Side chains at the interface of a lumazine synthase minibinder

A glutamate projects from a helix of the target, 6,7-dimethyl-8-ribityllumazine synthase, placing a negative charge beside a largely hydrophobic surface of helix, strand and loop. The binder is a helical protein of 92 residues. All structures and binding effects here are computed predictions, not experimental measurements.

Target sequence: MPSLRVAFIKANWHADIVSQAESGFRQELDSQQVEYTVDSWDVPGAFEMPLLAQRLAKSGSYDAIVCAALVVDGGIYRHDFVAQAVVSGLMQAQLATEVPMFSSL

Starting binder sequence: SYRRFVNRLRKIVSKALYRAAIRILRRLRRKYRRRGDYEKVEIAEELLELAEEYYDILDGYDDDEDIDEFFEKYDYDEIYYDIVFAMLRLQQ

Computed backbone of the complex, before any changes:
């Protein structure tokens, strides 16, 4: 029975929320009928996610990459602008590696 | 199939996001109840109701349904971000 191998990449901003996302992800996988492993990876911020995701995907060690970051609008920042840039980078990494990548937050 | 696999993971990730928000909001509600800040309790309860509703909608999807179409129709990413931003303001 093939084990699902997931890399879970976390940004360090608002670590309490991001760690809860990882915990929630593991709990949802625990409710599944398949075996899995989740390896946890930390980056300083969301902008570092696409490069690490691409490198992990190229390693051949993972079936899927999940990225969790909280990009917030602090009244003067546009969270959708930063989030769109990271998602675009992840889309490019997906196309380059053919490993599915999912962004949260 | 590849599409079924992707849909399943998208569903799991999205549910995990709402579960995380629910956990944090419950903690905030308890915090503000102890402080007697019932305006913030009310905000937390409203956000909890919304987050639990969307978690339940996601939970009701079958693995072979096209969840991307649903996300687009209901603006799920926008709703999630609205909950998170309100939650962060509540923490201040």
């Amino acid at each position: 029975m093939p084990s699902l191998r997931v890399a879970f990449i976390k940004a360090n901003w608002h670590a309490d929320i991001v760690s809860q996302a990882e915990s929630g992800f593991r709990q949802e996988l625990d409710s599944q009928q398949v075996e899995y492993t989740v390896d946890s990876w930390d980056v300083p911020g969301a902008f570092e996610m696409p490069l690490l995701a691409q490198r992990l995907a190229k390693s051949g060690s993972y079936d899927a990459i999940v990225c969790a970051a909280l990009v917030v609008d602090g009244g003067i920042y546009r969270h959708d602008f930063v989030a769109q840039a990271v998602v675009s980078g992840l889309m490019q990494a997906q196309l380059a590696t053919e490993v599915p990548m999912f962004s949260s937050l | 199939s590849y599409r079924r696999f992707v849909n399943r993971l998208r569903k799991i990730v999205s549910k995990a996001l709402y579960r995380a928000a629910i956990r944090i909001l419950r903690r905030l509600r308890r915090k503000y109840r102890r402080r007697g800040d019932y305006e913030k309790v009310e905000i937390a309860e409203e956000l909890l109701e919304l987050a639990e509703e969307y978690y339940d909608i996601l939970d009701g999807y079958d693995d072979d349904e096209d969840i991307d179409e649903f996300f687009e129709k209901y603006d799920y990413d926008e709703i999630y971000y609205d909950i998170v931003f309100a939650m962060l303001r509540l923490q201040q």

That glutamate is target Glu28. The binder's first helix runs alongside it and across target Phe25 and Phe102, its second helix reaches in with a tyrosine, and its fourth lies against target Ile17, Leu70, Val72 and His79.

1. What does Ile12Thr/Ala16Lys do to the starting design? The mutant is predicted to bind far worse. In the first helix, Ile12 originally rests against target Phe25, Leu29 and Gln32, and Ala16 against target Gly24, Phe25 and Glu28. The mutant has no reliable placement. Lost hydrophobic surface and crowding by lysine are both plausible causes, but the pair does not separate them.

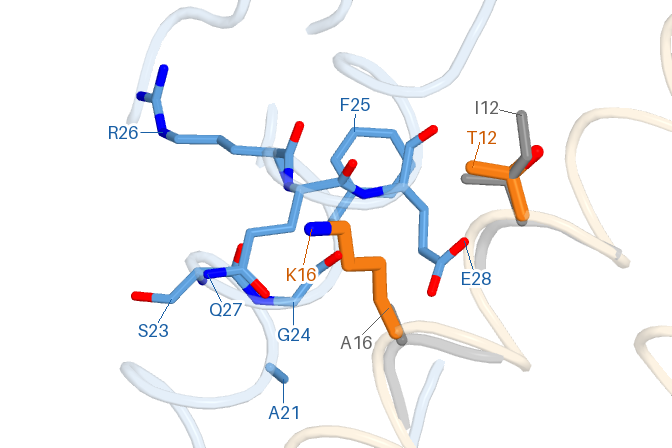
Ile12Thr/Ala16Lys overlaid on the earlier pose near target Gly24, Phe25 and Glu28, with old side chains gray, new ones orange and target residues blue. Dashes in these pictures mark polar contacts in a single prediction; the description keeps to bonds found in a majority of the models.

2. How does Ile12Lys fare? It is a much poorer predicted binder than the start, and its position on the target is uncertain. Lysine would bring a charge to where isoleucine meets target Phe25 and Leu29, nonpolar partners that probably cannot make up for the water it must shed.

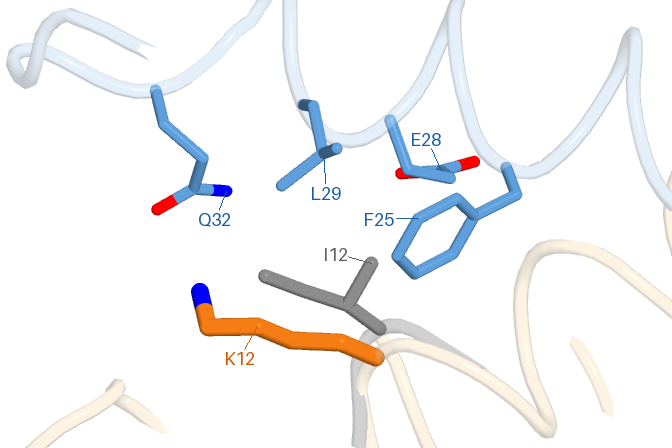
Ile12Lys overlaid on the earlier pose, with target Phe25, Glu28, Leu29 and Gln32.

3. What follows from Arg19Lys, further along the first helix? Predicted binding is about the same, and the start remains the best design so far. Arg19 lies against target Gln27 and forms a salt bridge with target Glu28, whereas lysine only grazes target Gly24 and Glu28. The retained positive charge, or a new contact between binder Phe5 and target Met1, may compensate.

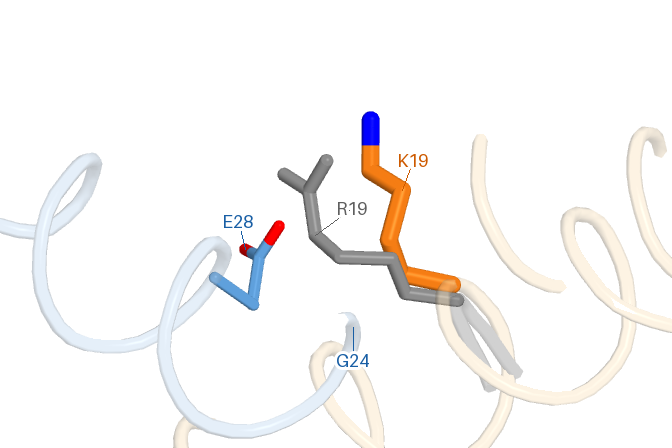
Arg19Lys beside target Gly24 and Glu28.

4. What happens with Ala16Asn/Leu17Phe? This mutant is predicted to bind much worse, with no dependable bound arrangement. Ala16 sits close against the target helix at Gly24 and Phe25, while Leu17 meets target Ser104 on a strand. Both replacements are larger, so either could hold the first helix away from the surface.

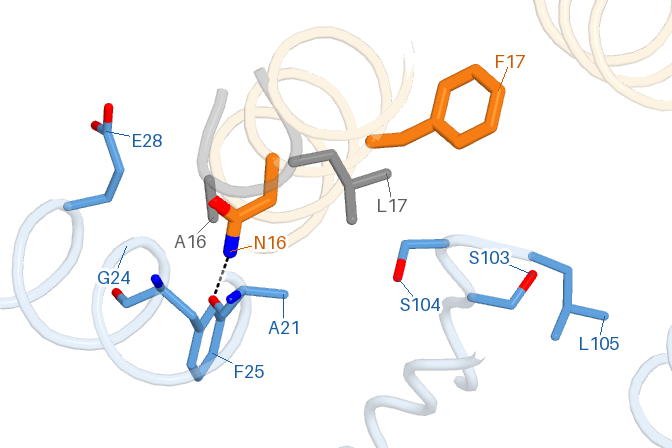
Ala16Asn/Leu17Phe with target Gly24, Phe25, Glu28 and Ser104.

5. How does Ile12His compare with the start? It makes a far poorer predicted binder, which cannot be placed with confidence. A flat, polar imidazole ring seems ill suited to replacing the branched hydrocarbon that fits against target Phe25 and Leu29.

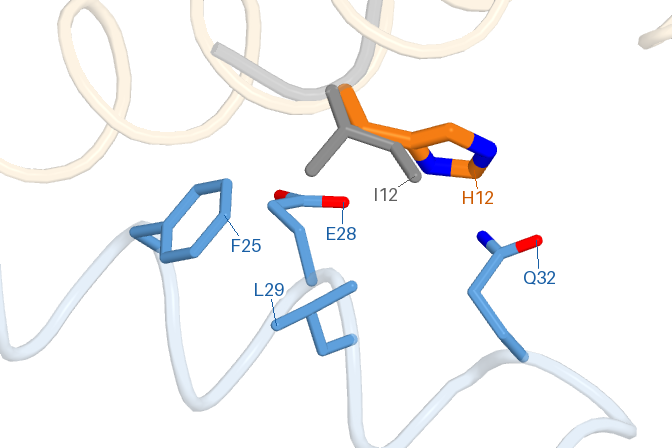
Ile12His overlaid on the earlier pose among target Phe25, Glu28, Leu29 and Gln32.

6. What is the effect of Ile12Asn? The mutant is predicted to bind worse, again without a trustworthy pose. Asparagine is fairly close to isoleucine in size, which suggests that the patch around target Phe25 and Leu29 needs nonpolar character as well as fit.

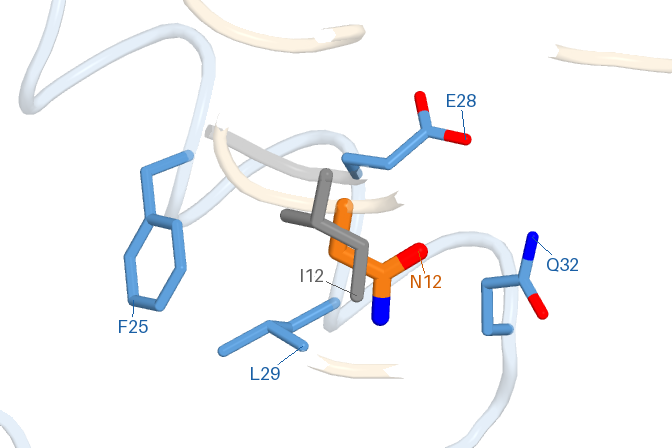
Ile12Asn facing target Phe25, Glu28, Leu29 and Gln32.

7. What does Arg23Asn do in the first helix? It is predicted to bind better and becomes the best design so far. Arginine's hydrogen bond to target Gln27 gives way to light contact with target Gln20 and Gln27, and binder Phe5 gains contact with target Asp63. A short amide may suit these polar neighbours, but the contacts do not clearly explain the gain.

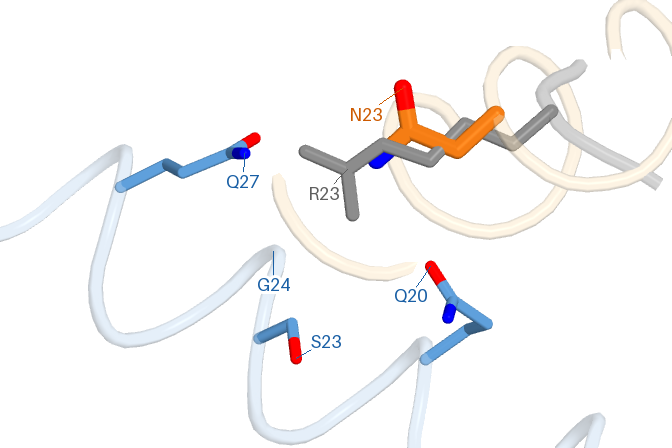
Arg23Asn near target Gln20, Ser23, Gly24 and Gln27.

8. With Asn23 carried forward, how does Tyr81Ile fare? The result is a poorer predicted binder. Tyr81, in the fourth helix, touches target Leu105 in this background, while isoleucine finds no lasting partner. Binder Phe5 also loses target Asp63 and Pro100, and binder Val6 loses target Phe102. Contacts appear elsewhere, including binder Leu88 with target Val72, so the binder may settle differently.

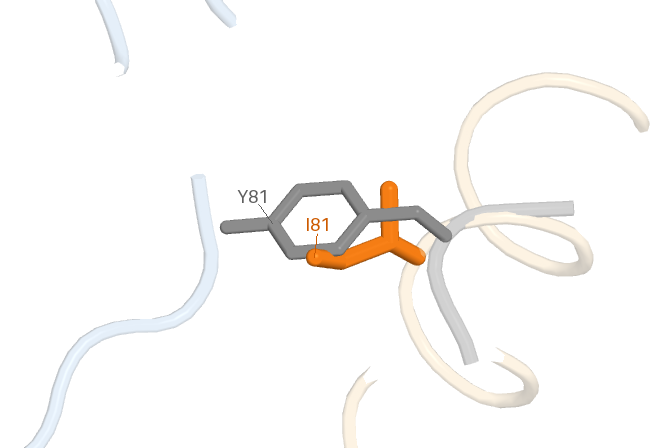
Tyr81Ile, with no target residue near enough to be drawn.

9. What comes of Ile12Lys/Arg19Ser? Predicted binding is far worse, and no reliable pose emerges. The substitutions remove isoleucine's packing around target Phe25 and Leu29, along with arginine's hydrogen bond to target Gln27 and salt bridge to target Glu28. Ile12Lys alone is very damaging in mutant 2, so serine's share is unclear.

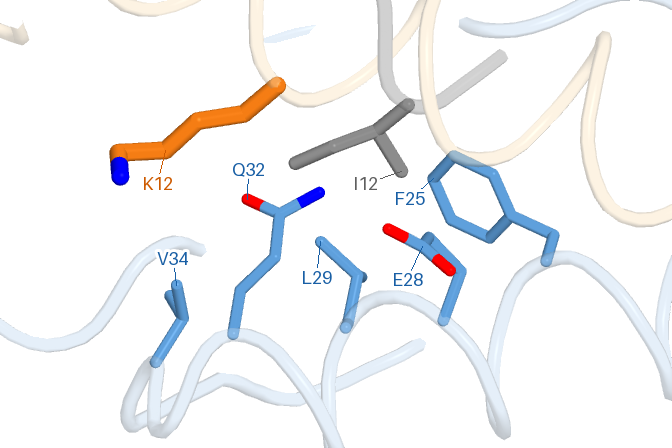
The Ile12Lys substitution with target Phe25, Glu28, Leu29, Gln32 and Val34.

10. How does the design respond to Tyr55Ser? It is predicted to bind worse. Tyr55 extends from the second helix to lie against target Glu28 and form a hydrogen bond with it. Serine keeps a hydroxyl but is apparently too short to deliver it, and makes no persistent contact. Binder Phe5 also loses target Asp63.

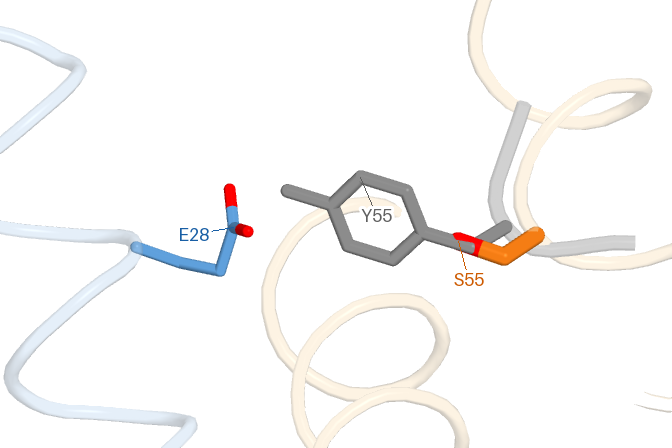
Tyr55Ser and target Glu28.

11. What does Ala16Gly change? This mutant is a better predicted binder, and Gly16 joins Asn23 in the best design so far. Alanine presses on target Gly24 and Phe25, whereas glycine only brushes those residues and target Ala21 and Glu28. Glycine usually costs helix stability, but removing the methyl group may let the two helices fit together more comfortably.

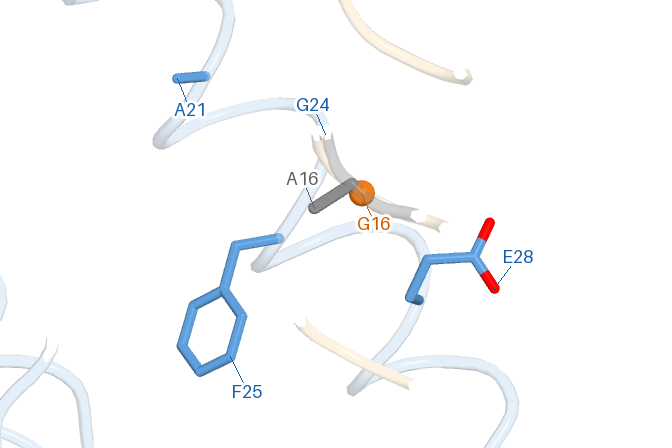
Ala16Gly opposite target Ala21, Gly24, Phe25 and Glu28.

12. Where does Arg19Gln/Val84Leu leave the design? It is predicted to bind worse. Glutamine keeps the contact with target Gln27 but, being neutral, loses the salt bridge to target Glu28. In the fourth helix, leucine meets target Leu70 just as valine does. The lost charge pair is a likely cause, although leucine's extra bulk could contribute.

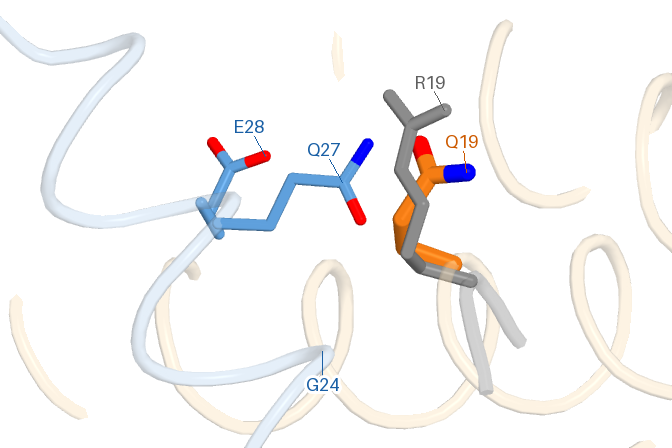
The Arg19Gln substitution beside target Gly24, Gln27 and Glu28.

13. What about Tyr76Ala/Tyr81Gln, both in the fourth helix? The mutant is predicted to bind better, and both substitutions are carried forward. Position 76 has no stable target contact before or after. Tyr81, here against target Leu70 and Leu105, becomes a glutamine that skims target His79 and Leu105. Binder Leu17 gains target Ala21, and Arg19 adds packing with target Glu28 and a hydrogen bond to target Ser31, while binder Arg8 and Leu88 lose target Gln32 and His14, respectively. The benefit may be indirect, and neither substitution can be credited alone.

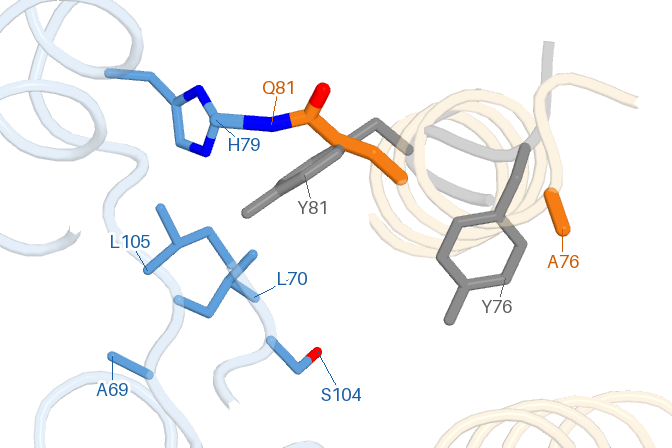
Tyr76Ala/Tyr81Gln with target Leu70, His79 and Leu105.

14. How does Leu17Ala/Arg19Gly compare with the best design so far? It is a poorer predicted binder. Leucine spans target Ala21 and Ser104, but alanine scarcely reaches the serine. Glycine gives up all of arginine's contacts, including those with target Glu28 and Ser31. Either truncation could matter, and gains elsewhere, such as binder Tyr2 against target Pro100, appear insufficient.

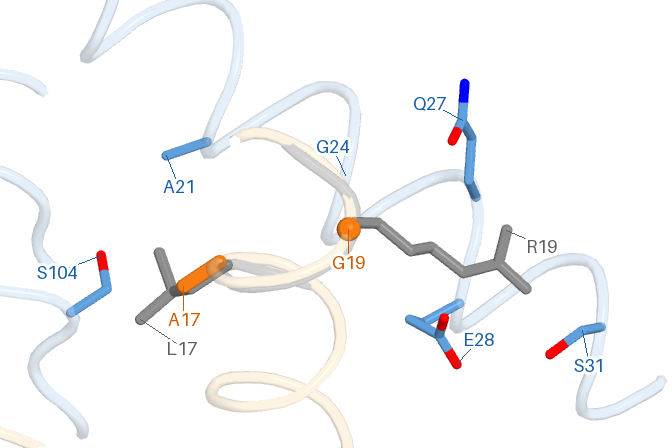
Leu17Ala/Arg19Gly near target Ala21, Glu28, Ser31 and Ser104.

15. What results from Phe5Asp/Arg19Asp? Binding is predicted to be far worse. Phe5, early in the first helix, rests on target Leu4, a hydrophobic contact that aspartate does not keep. Asp19 still touches target Glu28, but two negative charges now stand where there was a salt bridge. Repulsion and lost packing may both contribute.

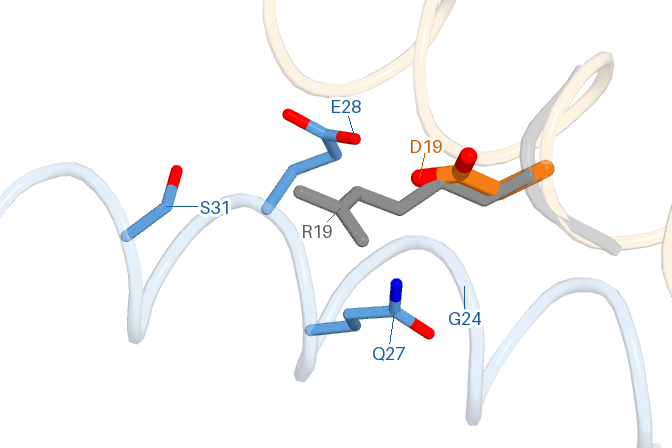
The Arg19Asp substitution with target Gly24, Gln27, Glu28 and Ser31.

16. What does Ala20Gly do in the first helix? Predicted binding hardly changes, so alanine stays. Its packing against target Gln20 becomes faint contact with target Gln20 and Gly24. Binder Arg8 and Asn23 gain hydrogen bonds to target Gln32 and Gln20, respectively, perhaps balancing the one Arg19 loses to target Ser31.

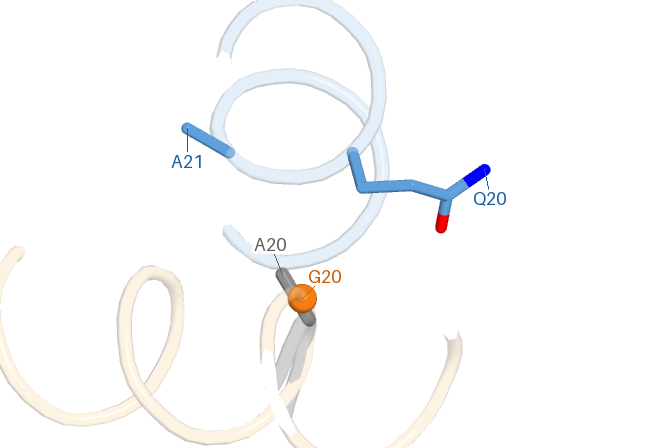
Ala20Gly beside target Gln20 and Ala21.

17. And what does Ala20Val do? It yields a much poorer predicted binder. Valine reaches target Ile17 as well as Gln20, but binder Leu17 loses target Ala21, and Arg19 loses target Gly24 and Ser31. The branched side chain probably wedges the helices apart, gaining a contact at its neighbours' expense.

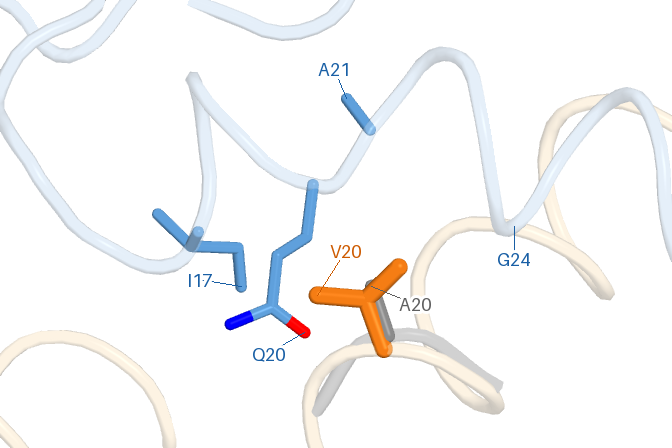
Ala20Val among target Ile17, Gln20, Ala21 and Gly24.

18. How does Val13Ile fare in the first helix? The mutant is predicted to bind worse. Both side chains sit against target Phe25, Val66 and Phe102, so the local contacts offer no explanation. Binder Arg19, however, loses its packing with target Gly24 and Glu28 and its hydrogen bond to target Ser31, suggesting that the extra carbon shifts the helix.

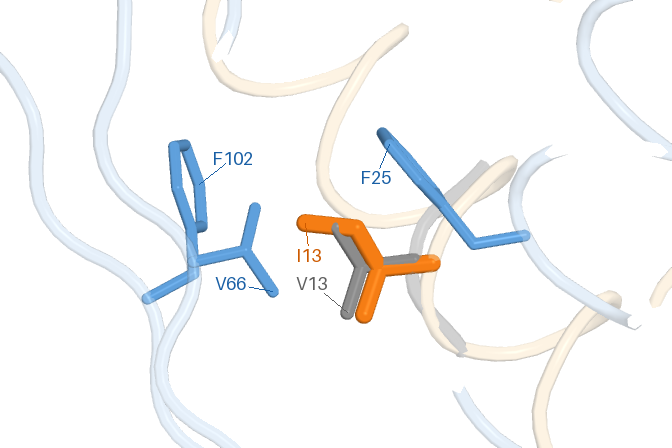
Val13Ile against target Phe25, Val66 and Phe102.

19. What is the effect of Tyr2Arg/Gly60Glu? The mutant is predicted to bind about as well, and neither substitution is kept. At the start of the first helix, tyrosine only grazes target Glu98 and Pro100, while arginine forms a hydrogen bond to the former's backbone and lies against the latter. Position 60, in the second helix, has no lasting target contact either way. Losses elsewhere, including binder Leu17 with target Ala21 and Arg19 with target Ser31, may cancel any gain.

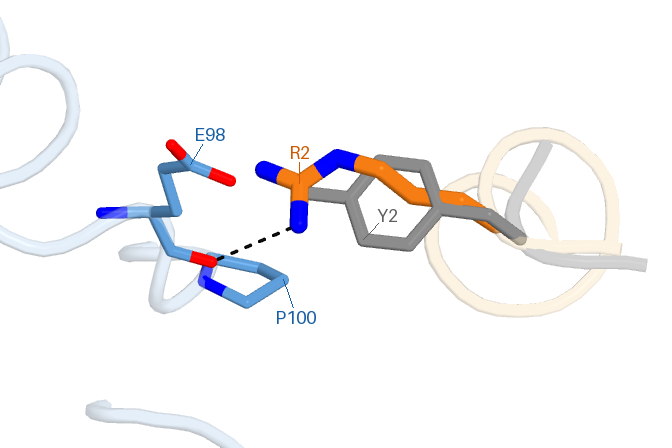
The Tyr2Arg substitution near target Glu98 and Pro100.

The best design overall is mutant 13, which carries Ala16Gly/Arg23Asn/Tyr76Ala/Tyr81Gln. It is predicted to bind far better than the start, and its interface is modelled with confidence.

Final binder sequence: SYRRFVNRLRKIVSKGLYRAAINILRRLRRKYRRRGDYEKVEIAEELLELAEEYYDILDGYDDDEDIDEFFEKYDADEIYQDIVFAMLRLQQ

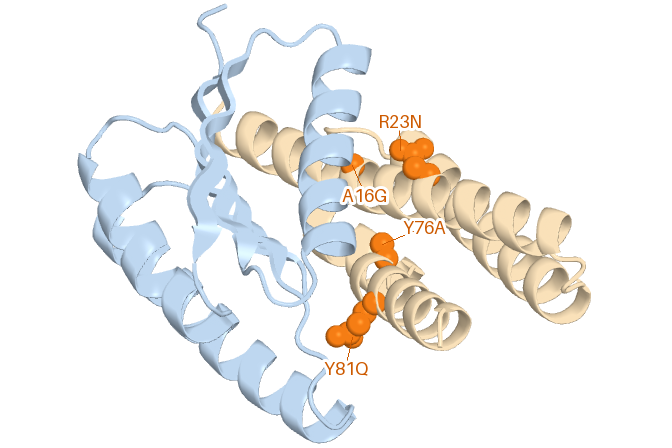
The final complex, with the target pale blue, the binder pale orange and side chains that differ from the start as orange spheres.

The predictions favor a binder whose first helix carries most of the interface. Ile12 covers target Phe25 and Leu29, and Val13 fits against target Phe25, Val66 and Phe102. Positions 16 and 20 should be small, with glycine preferred at 16 and alanine or glycine at 20, while asparagine is preferred to arginine at 23. Binder Phe5, Val6, Leu9, Leu17 and Ile24 extend the hydrophobic face, as do Val84, Phe85 and Leu88 in the fourth helix, although none of these is tested alone.

Around target Glu28, the predictions favor positive charge at binder position 19 and the long reach of Tyr55, with the untested Lys15 also forming a salt bridge. Gln81 is favored in combination with Ala76. The choices to avoid in the binder are polar or charged side chains at 12, added bulk at 13, 16 or 20, serine at 55, isoleucine at 81 and, probably, a neutral or acidic residue at 19 facing the target's glutamate.